# Side-chain swaps in a minibinder against NsrR

The target is the HTH-type transcriptional repressor NsrR from Gammaproteobacteria.

Target sequence: MQLTKYTDYALRVLMYLAMQDEPDTKIQIKTISEKFDIPKNHLIKVVHQLGKEGMIRTIRGKNGGIILCKAPSEILVGQVVRKFEMTLNPVNCEKPLCQIQEICLLKPALFKAMEAFLATLDQYTLADITKNQQCLKNCLLSQSS

Starting binder: DDFDDEFFNELFKDYEKIMKEYGLDEDYFYIFEDAMLDILDNEDGSEEEIREKIIEKFLEAVKNR

A model of the two together, with the target as the first chain:
Amino acid sequence: MQLTKYTDYALRVLMYLAMQDEPDTKIQIKTISEKFDIPKNHLIKVVHQLGKEGMIRTIRGKNGGIILCKAPSEILVGQVVRKFEMTLNPVNCEKPLCQIQEICLLKPALFKAMEAFLATLDQYTLADITKNQQCLKNCLLSQSS
Amino acid sequence: DDFDDEFFNELFKDYEKIMKEYGLDEDYFYIFEDAMLDILDNEDGSEEEIREKIIEKFLEAVKNR
């Protein structure tokens, strides 16, 4: 099973914000787009959704940017994944037409597996996955090599 | 309301067209962000109506910069 690109982008945004030395460090979408090679049209969607969830806040103006609204220990990894995977349909039974759509036993099985996967991720906070800040900084800062 | 990928893709196409038309670099992206936040926080309507309001506000701000 592979998570969508938007889930990956959301987690990268949150981890990058969580690794900042000051909790109110403002990070611009331009910076994230360049750092991670993510198109800005995808980032505006991700940032909008994270703002609706109360995980980030956007500071307006030329010297603005995004900041975390919650401590990293208050953000569950499973919470992020649920929101972005629930926004996107995990399977497309309508296009192309799925000939077993009416009697599909695969779709409920995939949903049950996804819920078990998400329950596991609920055991981790954003703080848990950013504990090794030095290694994360090396990976994120060195990706331009 | 959850806006889909097509909403953001079309919105961003309009943004890029205006940036090219007025010869603006990415230092001006925040004007678009501010316009988007203002409309999404304060207005309702169809996705097309919301997109049009964002672009109108952005264009007005660009003309008045």
């Amino acid at each position: 099973m592979q998570l969508t690109k938007y889930t990956d982008y959301a987690l990268r945004v949150l981890m990058y914000l969580a690794m900042q030395d000051e909790p109110d460090t403002k990070i611009q979408i331009k910076t994230i787009s360049e750092k991670f090679d993510i198109p800005k049209n995808h980032l505006i969607k991700v940032v909008h959704q994270l703002g609706k969830e109360g995980m980030i806040r956007t500071i307006r103006g030329k010297n603005g940017g995004i900041i975390l609204c919650k401590a990293p220990s208050e953000i569950l990894v499973g919470q992020v994944v649920r929101k972005f995977e629930m926004t996107l349909n995990p399977v497309n039974c309508e296009k192309p037409l799925c000939q077993i759509q009416e009697i599909c036993l695969l779709k409920p099985a995939l949903f049950k597996a996804m819920e078990a996967f998400l329950a596991t991720l609920d055991q981790y906070t954003l703080a848990d996955i950013t504990k090794n800040q030095q290694c994360l900084k090396n990976c994120l800062l060195s990706q331009s090599s | 309301d959850d806006f889909d990928d097509e909403f953001f893709n079309e919105l961003f196409k309009d943004y890029e067209k205006i940036m090219k038309e007025y010869g603006l670099d990415e230092d001006y992206f925040y004007i678009f962000e501010d316009a988007m936040l203002d409309i999404l926080d304060n207005e309702d309507g169809s996705e097309e109506e919301i997109r049009e309001k964002i672009i109108e506000k952005f264009l007005e701000a660009v003309k008045n910069r």

All structures, and all judgments of whether a swap strengthens, weakens or preserves binding, come from computation rather than measurement.

## Step 1

The binder receives p.Phe8Tyr, p.Met36Leu, p.Leu37Phe and p.Leu40Phe. Phe8, in helix 1, rests against target Ile44, Lys45 and His48. In helix 2, Met36 meets target Ile44, Leu37 meets Thr58 and Arg60, and Leu40 meets His48.

Computationally, this variant binds more favorably than the starting design and becomes the current lead. Tyr8 hydrogen-bonds to target His48 and Gln49, Phe37 additionally reaches Ile29 and Val47, and Leu36 and Phe40 keep their predecessors' partners. The added hydroxyl and fuller packing plausibly help, though no swap can be credited alone.

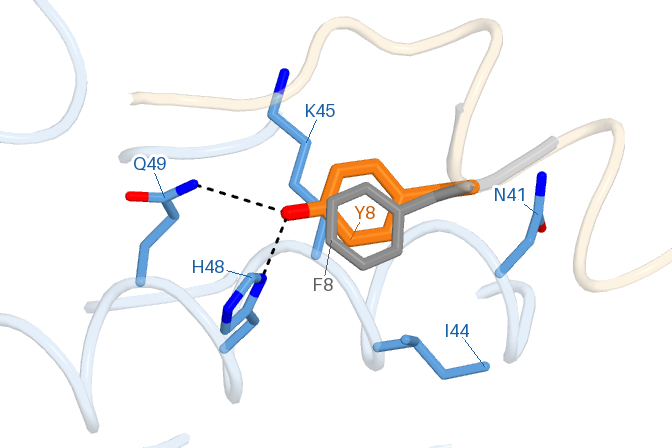
Binder p.Phe8Tyr near target Ile44, Lys45, His48 and Gln49, with the old side chain gray, the new one orange and target residues blue. The close-ups each come from a single predicted structure, whose polar contacts are dashed; some don't hold up in repeat predictions, and the text doesn't count them.

## Step 2

The swaps p.Phe3Asn and p.Phe40Ile replace rings in the binder's N-terminal loop and helix 2, both lying against target His48.

The predicted effect on affinity is strongly detrimental. Asn3 finds no stable partner, although Ile40 still touches the histidine. Flat aromatic faces probably suit its imidazole better.

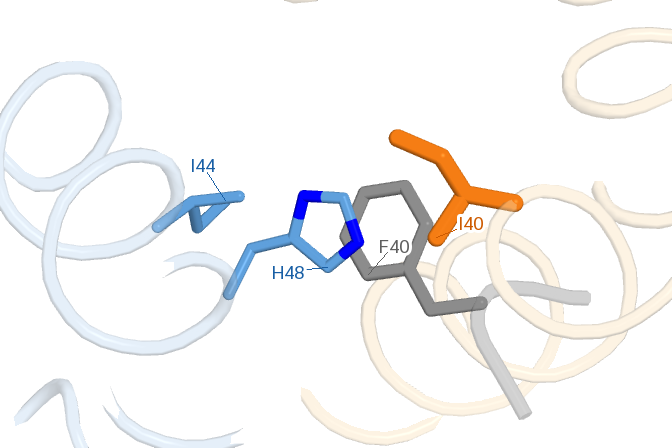
Binder p.Phe40Ile near target Ile44 and His48.

## Step 3

Helix 1 receives p.Asp5Ser and p.Phe12Leu. Asp5 contacts target Tyr6 and forms a salt bridge with Lys45, while Phe12 covers target Lys40, Asn41 and Ile44.

With these swaps, the target is expected to find the binder a much looser partner. No reliable binding mode emerges, so any explanation is tentative, but losing a charge pair and a broad ring together may leave this helix poorly anchored.

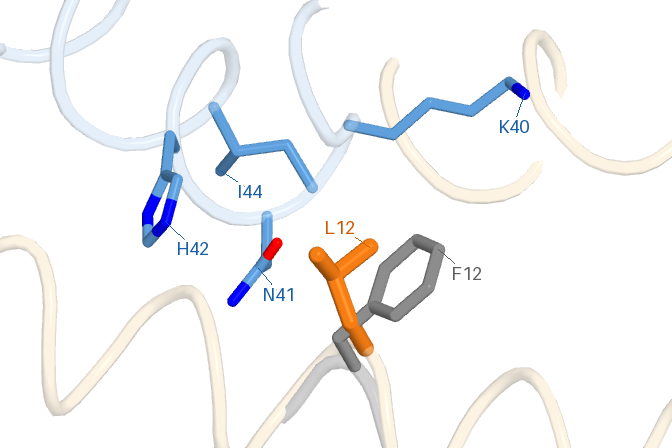
Binder p.Phe12Leu, superimposed on the earlier design's pose, near target Lys40, Asn41, His42 and Ile44.

## Step 4

This step combines p.Asp2Glu, p.Tyr8Phe, p.Glu26Asp and p.Phe40Leu. Loop residues Asp2 and Glu26 pair with target Lys83 and Lys40, respectively. Tyr8 hydrogen-bonds to target His48 and Gln49, and Phe40 leans on His48.

Against the current lead, the variant loses on predicted affinity. Asp26 retains its salt bridge, but Glu2 only grazes the target and Phe8 packs without hydrogen bonding. These polar losses, or the smaller Leu40, may be responsible.

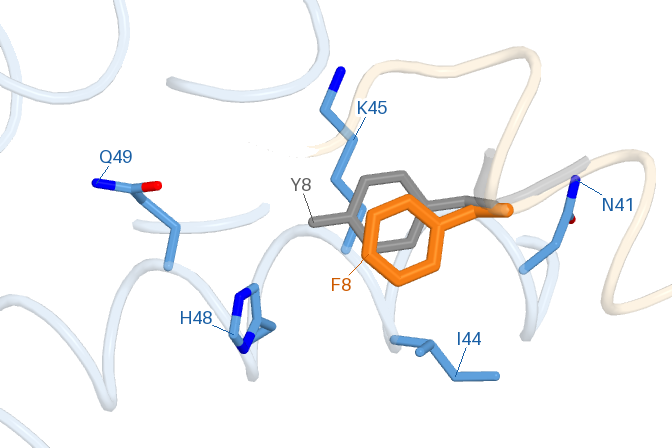
Binder p.Tyr8Phe near target Ile44, Lys45, His48 and Gln49.

## Step 5

The swaps are p.Tyr28Glu and p.Asp34Thr. Loop residue Tyr28 has no persistent target contact. Asp34, in helix 2, lies against target Arg60 and hydrogen-bonds to the Gly61 backbone.

Think of this pair as a predicted upgrade to binding, and it is carried forward in the current lead. Glu28 remains unengaged and Thr34 keeps the same partners, so their own contacts do not explain the gain. Helix 2 may sit better, since binder Glu33 now reaches target Gln28 and the Lys30 backbone, and binder Phe37 reaches Gly65.

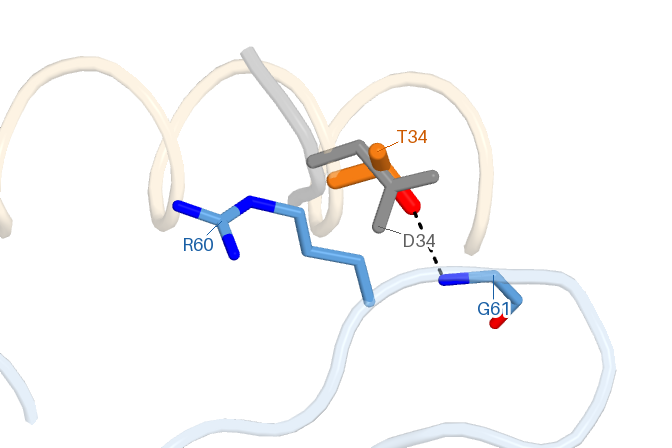
Binder p.Asp34Thr near target Arg60 and Gly61.

## Step 6

Here p.Tyr8Phe accompanies p.Asp41Phe. Tyr8 bonds to target His48 and Gln49, while Asp41, in helix 2, hydrogen-bonds to target Thr58 and pairs with Arg60.

The variant's modelled affinity is much lower than the current lead's. Phe41 settles against target His48, Gly51 and Thr58, but this packing apparently cannot replace the polar bonds surrendered at both positions.

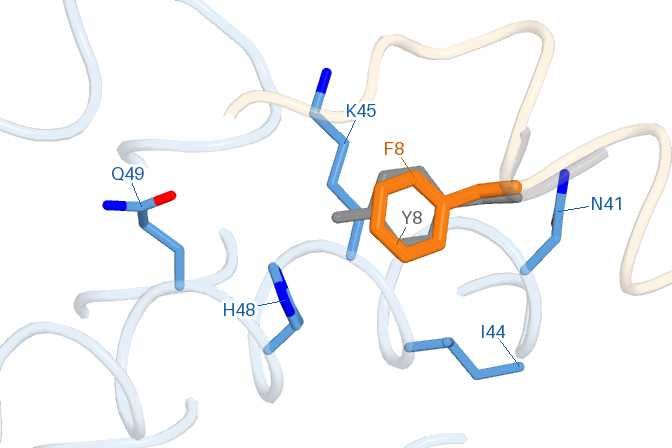
Binder p.Tyr8Phe near target Asn41, Ile44, Lys45, His48 and Gln49.

## Step 7

The binder receives p.Asp1Ser, p.Leu11Arg, p.Phe29Tyr and p.Phe32Leu. Asp1 makes a backbone hydrogen bond to target Lys52, and Leu11 and Phe32 brush target Ile44. Phe29, in helix 2, nestles against target Ile29, Lys30 and Lys40.

Computationally, this variant binds far less favorably than the current lead, and its placement is uncertain. Arg11 brings positive charge toward a greasy spot on a lysine-rich helix, while the other swaps could disturb packing.

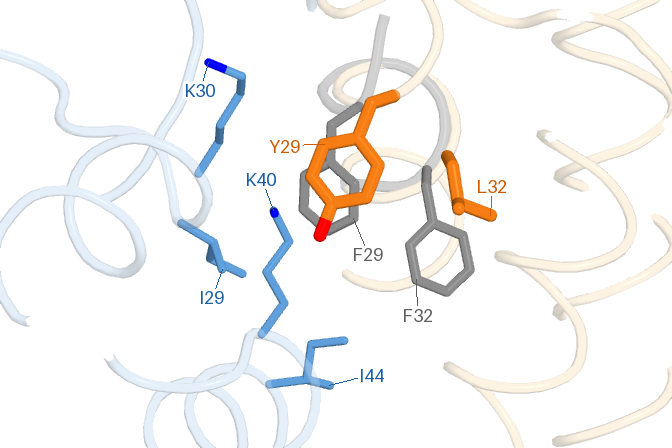
Binder p.Phe29Tyr and p.Phe32Leu, superimposed on the earlier design's pose, near target Ile29, Lys30, Lys40 and Ile44.

## Step 8

This step introduces p.Asp27Tyr, p.Tyr30Arg, p.Glu33Arg and p.Glu43Ala. Asp27 skims target Lys30, and Tyr30 lies on target Gly61 and Lys62. Glu33, in helix 2, hydrogen-bonds to the backbone of target Ile29 and Lys30, while loop residue Glu43 engages His48 and Lys52.

The computed effect on affinity is severely detrimental, with no dependable pose. Removing acids and adding arginines probably conflicts with this basic surface.

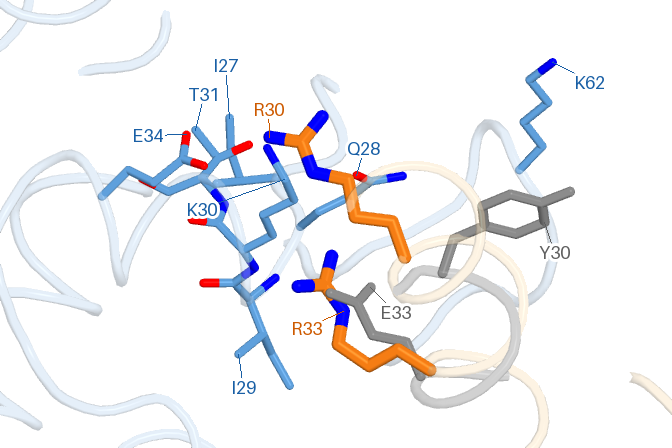
Binder p.Tyr30Arg and p.Glu33Arg, superimposed on the earlier design's pose, near target Gln28, Ile29, Lys30 and Lys62.

## Step 9

The swaps p.Phe3Leu, p.Tyr30Ala, p.Phe37His and p.Phe40Leu all replace aromatic residues. Phe3 and Phe40 touch target His48, and Tyr30 covers target Gly61 and Lys62. Phe37 sits among target Ile29, Thr58, Arg60, Gly65 and Ile66.

The target is predicted to find this variant a far looser partner, and no convincing complex forms. Smaller or more polar side chains likely sacrifice too much buried hydrophobic surface.

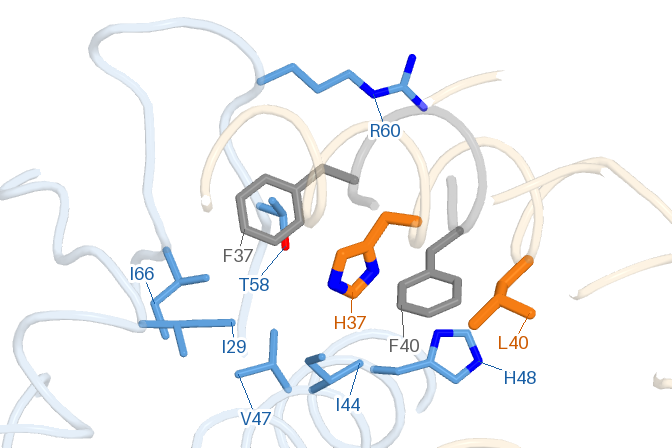
Binder p.Phe37His and p.Phe40Leu near target Ile29, Ile44, His48, Thr58, Arg60 and Ile66.

## Step 10

The binder takes p.Phe3Tyr, p.Tyr8Phe, p.Glu33Ile and p.Phe40Val. Phe3, Tyr8 and Phe40 surround target His48, while Glu33 holds the backbone of target Ile29 and Lys30.

Against the current lead, the variant loses heavily on computed affinity. Tyr3 keeps its contact, but Val40 scarcely reaches the histidine and Phe8 lacks the hydroxyl. Ile33 touches target Ile29 and Ile44 without hydrogen bonding, suggesting that hydrophobic contact is a poor substitute there.

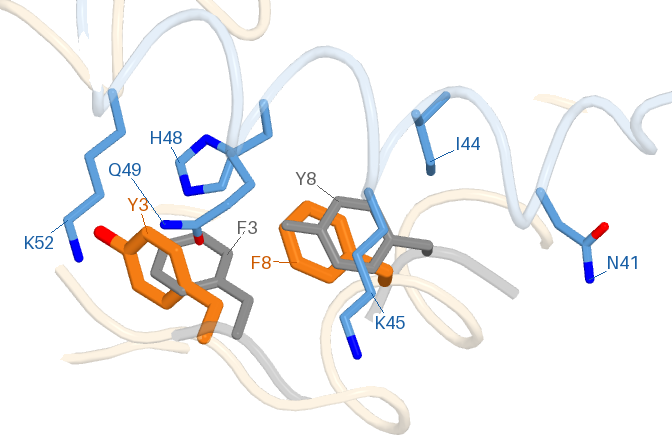
Binder p.Tyr8Phe and p.Phe3Tyr near target Lys45, His48, Gln49 and Lys52.

## Step 11

Only p.Phe3Tyr and p.Tyr8Phe are applied. Both original rings touch target His48, and Tyr8 also hydrogen-bonds to it and to Gln49.

This exchange amounts to a predicted downgrade to binding. Both new rings still pack, but Tyr3 does not replace the lost hydrogen bonds, so the hydroxyl's location seems to matter. The milder decline than in step 10 implicates the swaps at binder position 33, 40 or both in that larger loss.

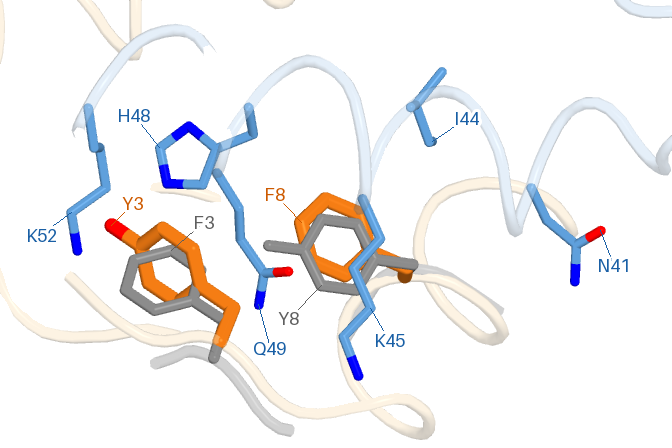
Binder p.Tyr8Phe and p.Phe3Tyr near target Ile44, Lys45, His48 and Gln49.

## Step 12

Next, p.Tyr8Phe joins p.Phe40Thr. Both original rings contact target Ile44 and His48, with Tyr8 also bonding to Gln49.

The variant's affinity appears lower than the current lead's in the prediction. Phe8 loses the hydrogen bonds, Thr40 retains only target His48, and binder Glu33 releases the target backbone. Thinner packing may unsettle helix 2.

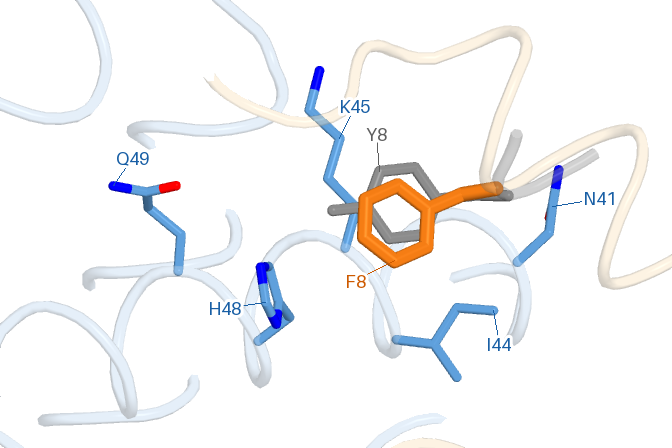
Binder p.Tyr8Phe near target Ile44, Lys45, His48 and Gln49.

## Step 13

The swaps are p.Tyr8Phe, p.Glu26Asp, p.Glu33Ala and p.Phe40Leu. Tyr8 and Phe40 meet target Ile44 and His48, Glu26 pairs with target Lys40, and Glu33 grips the backbone of target Ile29 and Lys30.

In the computation, this variant binds much less favorably than the current lead. Phe8 and Leu40 still touch target His48, and Asp26 keeps its salt bridge but lies near the like-charged target Glu34. Ala33 disengages. Step 4 shares the other three swaps and suffers less, which points toward Glu33, although the backgrounds differ.

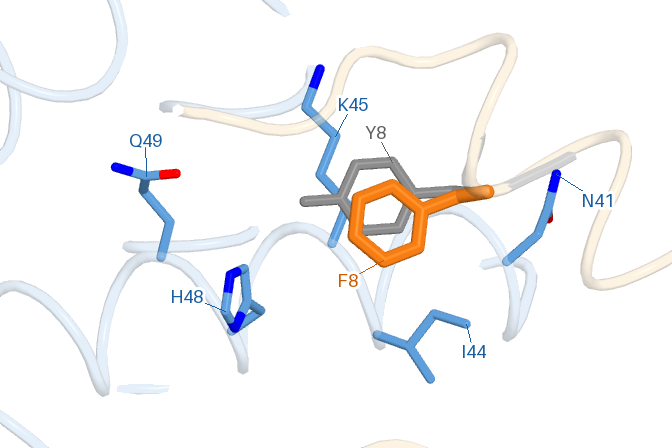
Binder p.Tyr8Phe near target Asn41, Ile44, Lys45, His48 and Gln49.

## Step 14

The binder receives p.Tyr8Ser and p.Glu33Gln. Tyr8 spans target Ile44, Lys45, His48 and Gln49, while Glu33 contacts target Gln28, Ile29 and Lys30.

The expected effect on affinity is strongly detrimental. Ser8 merely brushes target Asn41 and Lys45, so a hydroxyl without the ring's reach seems insufficient. Gln33 preserves the backbone bond to target Ile29, but its neutral amide may be a weaker acceptor than a carboxylate.

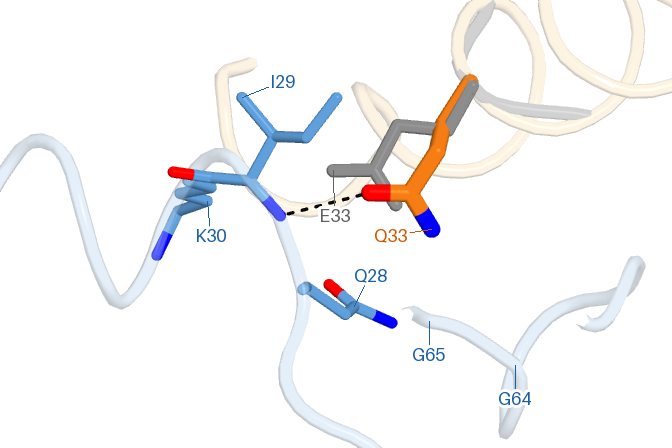
Binder p.Glu33Gln near target Gln28, Ile29 and Lys30.

## Step 15

The swaps p.Asp38Ile and p.Glu43Gly each remove an acid. Asp38, in helix 2, pairs with target Arg60, and Glu43 engages target His48 and Lys52.

The target is expected to find this an essentially unchanged partner, and the current lead is retained. Ile38 still lies against the arginine, while Gly43 has no lasting contact. The lost salt bridges may be peripheral, with binder Asp41 still supplying a countercharge to target Arg60.

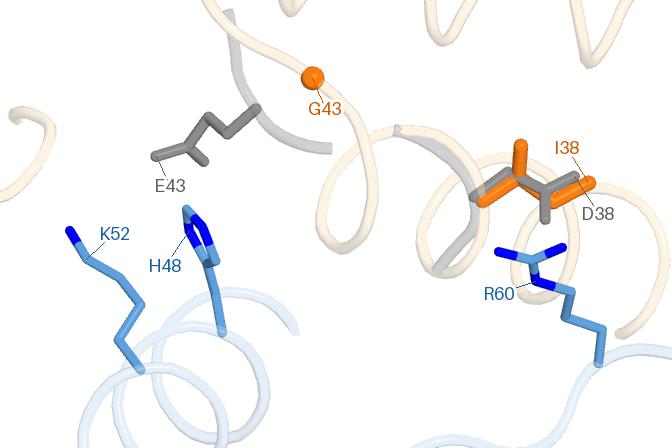
Binder p.Asp38Ile and p.Glu43Gly near target His48, Lys52 and Arg60.

## Step 16

This step combines p.Glu26Tyr, p.Phe32Ile, p.Phe37Val and p.Asp38Glu. Glu26 and Asp38 pair with target Lys40 and Arg60, respectively. Phe32 grazes target Ile44, and Phe37 fills the space between target Ile29, Thr58, Arg60 and Ile66.

Against the current lead, the variant loses by a wide margin on predicted affinity and has no well-defined pose. Valine is probably too small at position 37, although the other swaps may contribute.

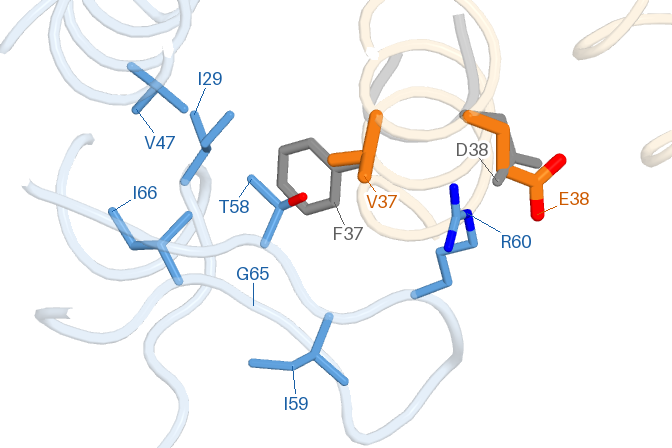
Binder p.Phe37Val and p.Asp38Glu, superimposed on the earlier design's pose, near target Ile29, Thr58, Arg60 and Ile66.

## Step 17

The swaps are p.Leu11Val, p.Tyr30Gln, p.Glu33Asp and p.Phe40Tyr. Leu11 skims target Ile44, Tyr30 covers target Gly61 and Lys62, Glu33 binds the target backbone at Ile29 and Lys30, and Phe40 meets target Ile44 and His48.

Think of this set as a large predicted downgrade, leaving the binding mode unresolved. Aspartate may be too short to reach the backbone, and losing the ring at position 30 could compound the problem.

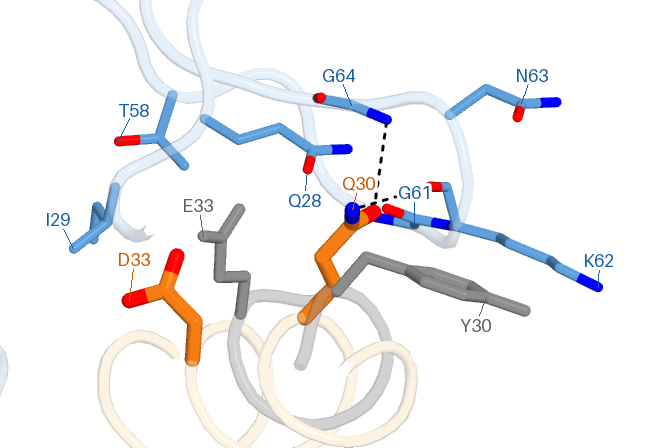
Binder p.Tyr30Gln and p.Glu33Asp near target Gln28, Ile29, Gly61 and Lys62.

## Step 18

The binder takes p.Asp1Glu, p.Phe3Met, p.Asp5Glu and p.Asp38Asn. Asp1 bonds through the backbone to target Lys52, and Phe3 touches target His48. Asp5 and Asp38 pair with target Lys45 and Arg60, respectively.

Seemingly, this variant's computed affinity is lower than the current lead's. Glu1, Met3 and Asn38 keep their predecessors' partners, whereas Glu5 turns to target Lys5 and Tyr6. Leaving Lys45 or losing the ring at position 3 may be costly, but the contacts do not settle which.

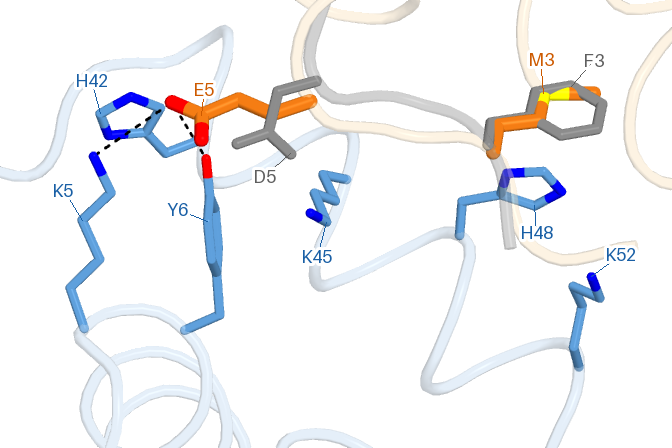
Binder p.Asp5Glu and p.Phe3Met near target Lys5, Tyr6, Lys45 and His48.

## Step 19

The swaps are p.Asp2Tyr, p.Asp5Thr, p.Asn42Gln and p.Glu43Asp. Asp2 contacts target Lys83 and Met86, Asp5 pairs with target Lys45, and Glu43 engages target His48 and Lys52. Loop residue Asn42 has no regular partner.

Computationally, the variant binds comparably to the current lead, which stays in place. Tyr2 meets target Gln49, Glu53 and Met86, Thr5 hydrogen-bonds to Lys45, and Gln42 and Asp43 are unengaged. The new contacts may offset the lost salt bridges.

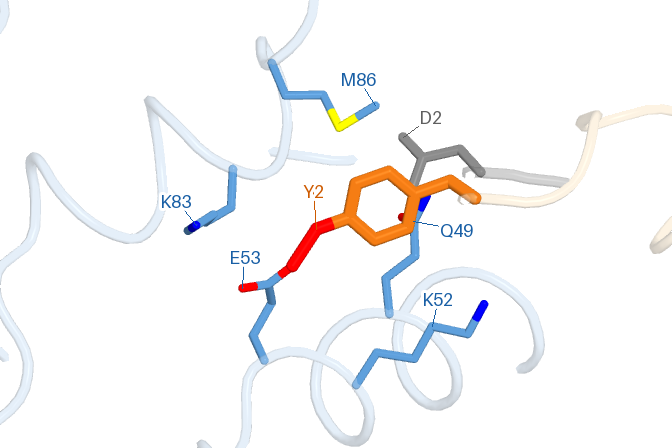
Binder p.Asp2Tyr near target Gln49, Glu53, Lys83 and Met86.

## The final design and what the target favors

The best design is the step 5 variant, carrying p.Phe8Tyr, p.Tyr28Glu, p.Asp34Thr, p.Met36Leu, p.Leu37Phe and p.Leu40Phe. It is predicted to bind far better than the starting design, with a confidently modelled interface.

Final binder: DDFDDEFYNELFKDYEKIMKEYGLDEDEFYIFETALFDIFDNEDGSEEEIREKIIEKFLEAVKNR

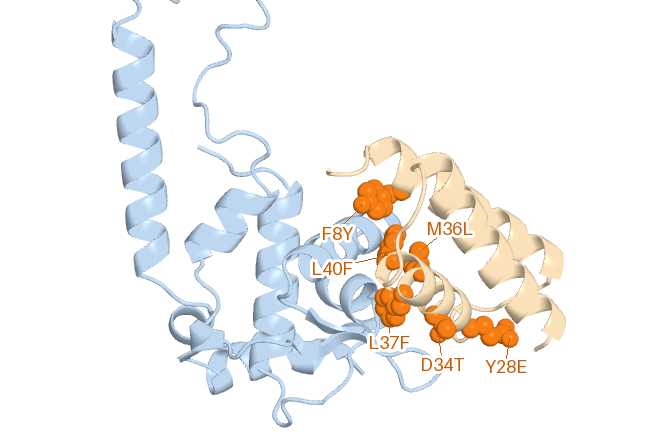
The final complex, with the target pale blue, the binder pale orange and side chains that differ from the start as orange spheres.

Because swaps come in groups, preferences at individual positions remain inferences. The predictions favor aromatic packing around target Ile44 and His48: tyrosine at binder position 8, whose hydroxyl reaches target His48 and Gln49, and phenylalanine at binder positions 3 and 40. They also favor a large hydrophobic ring at binder position 37, between target Ile29 and Arg60, and glutamate at binder position 33 to accept hydrogen bonds from the target backbone.

Binder Phe12, Phe29 and Tyr30 extend the packing, while Glu26 and Asp41 complement target Lys40 and Arg60. These appear worth keeping, as does Thr34. Binder positions 2, 5, 38, 42 and 43 tolerate some replacements. The predictions disfavor shrinking the interface rings, removing the Tyr8 hydroxyl, replacing Glu33 or adding positive charge opposite the target's lysines and arginine.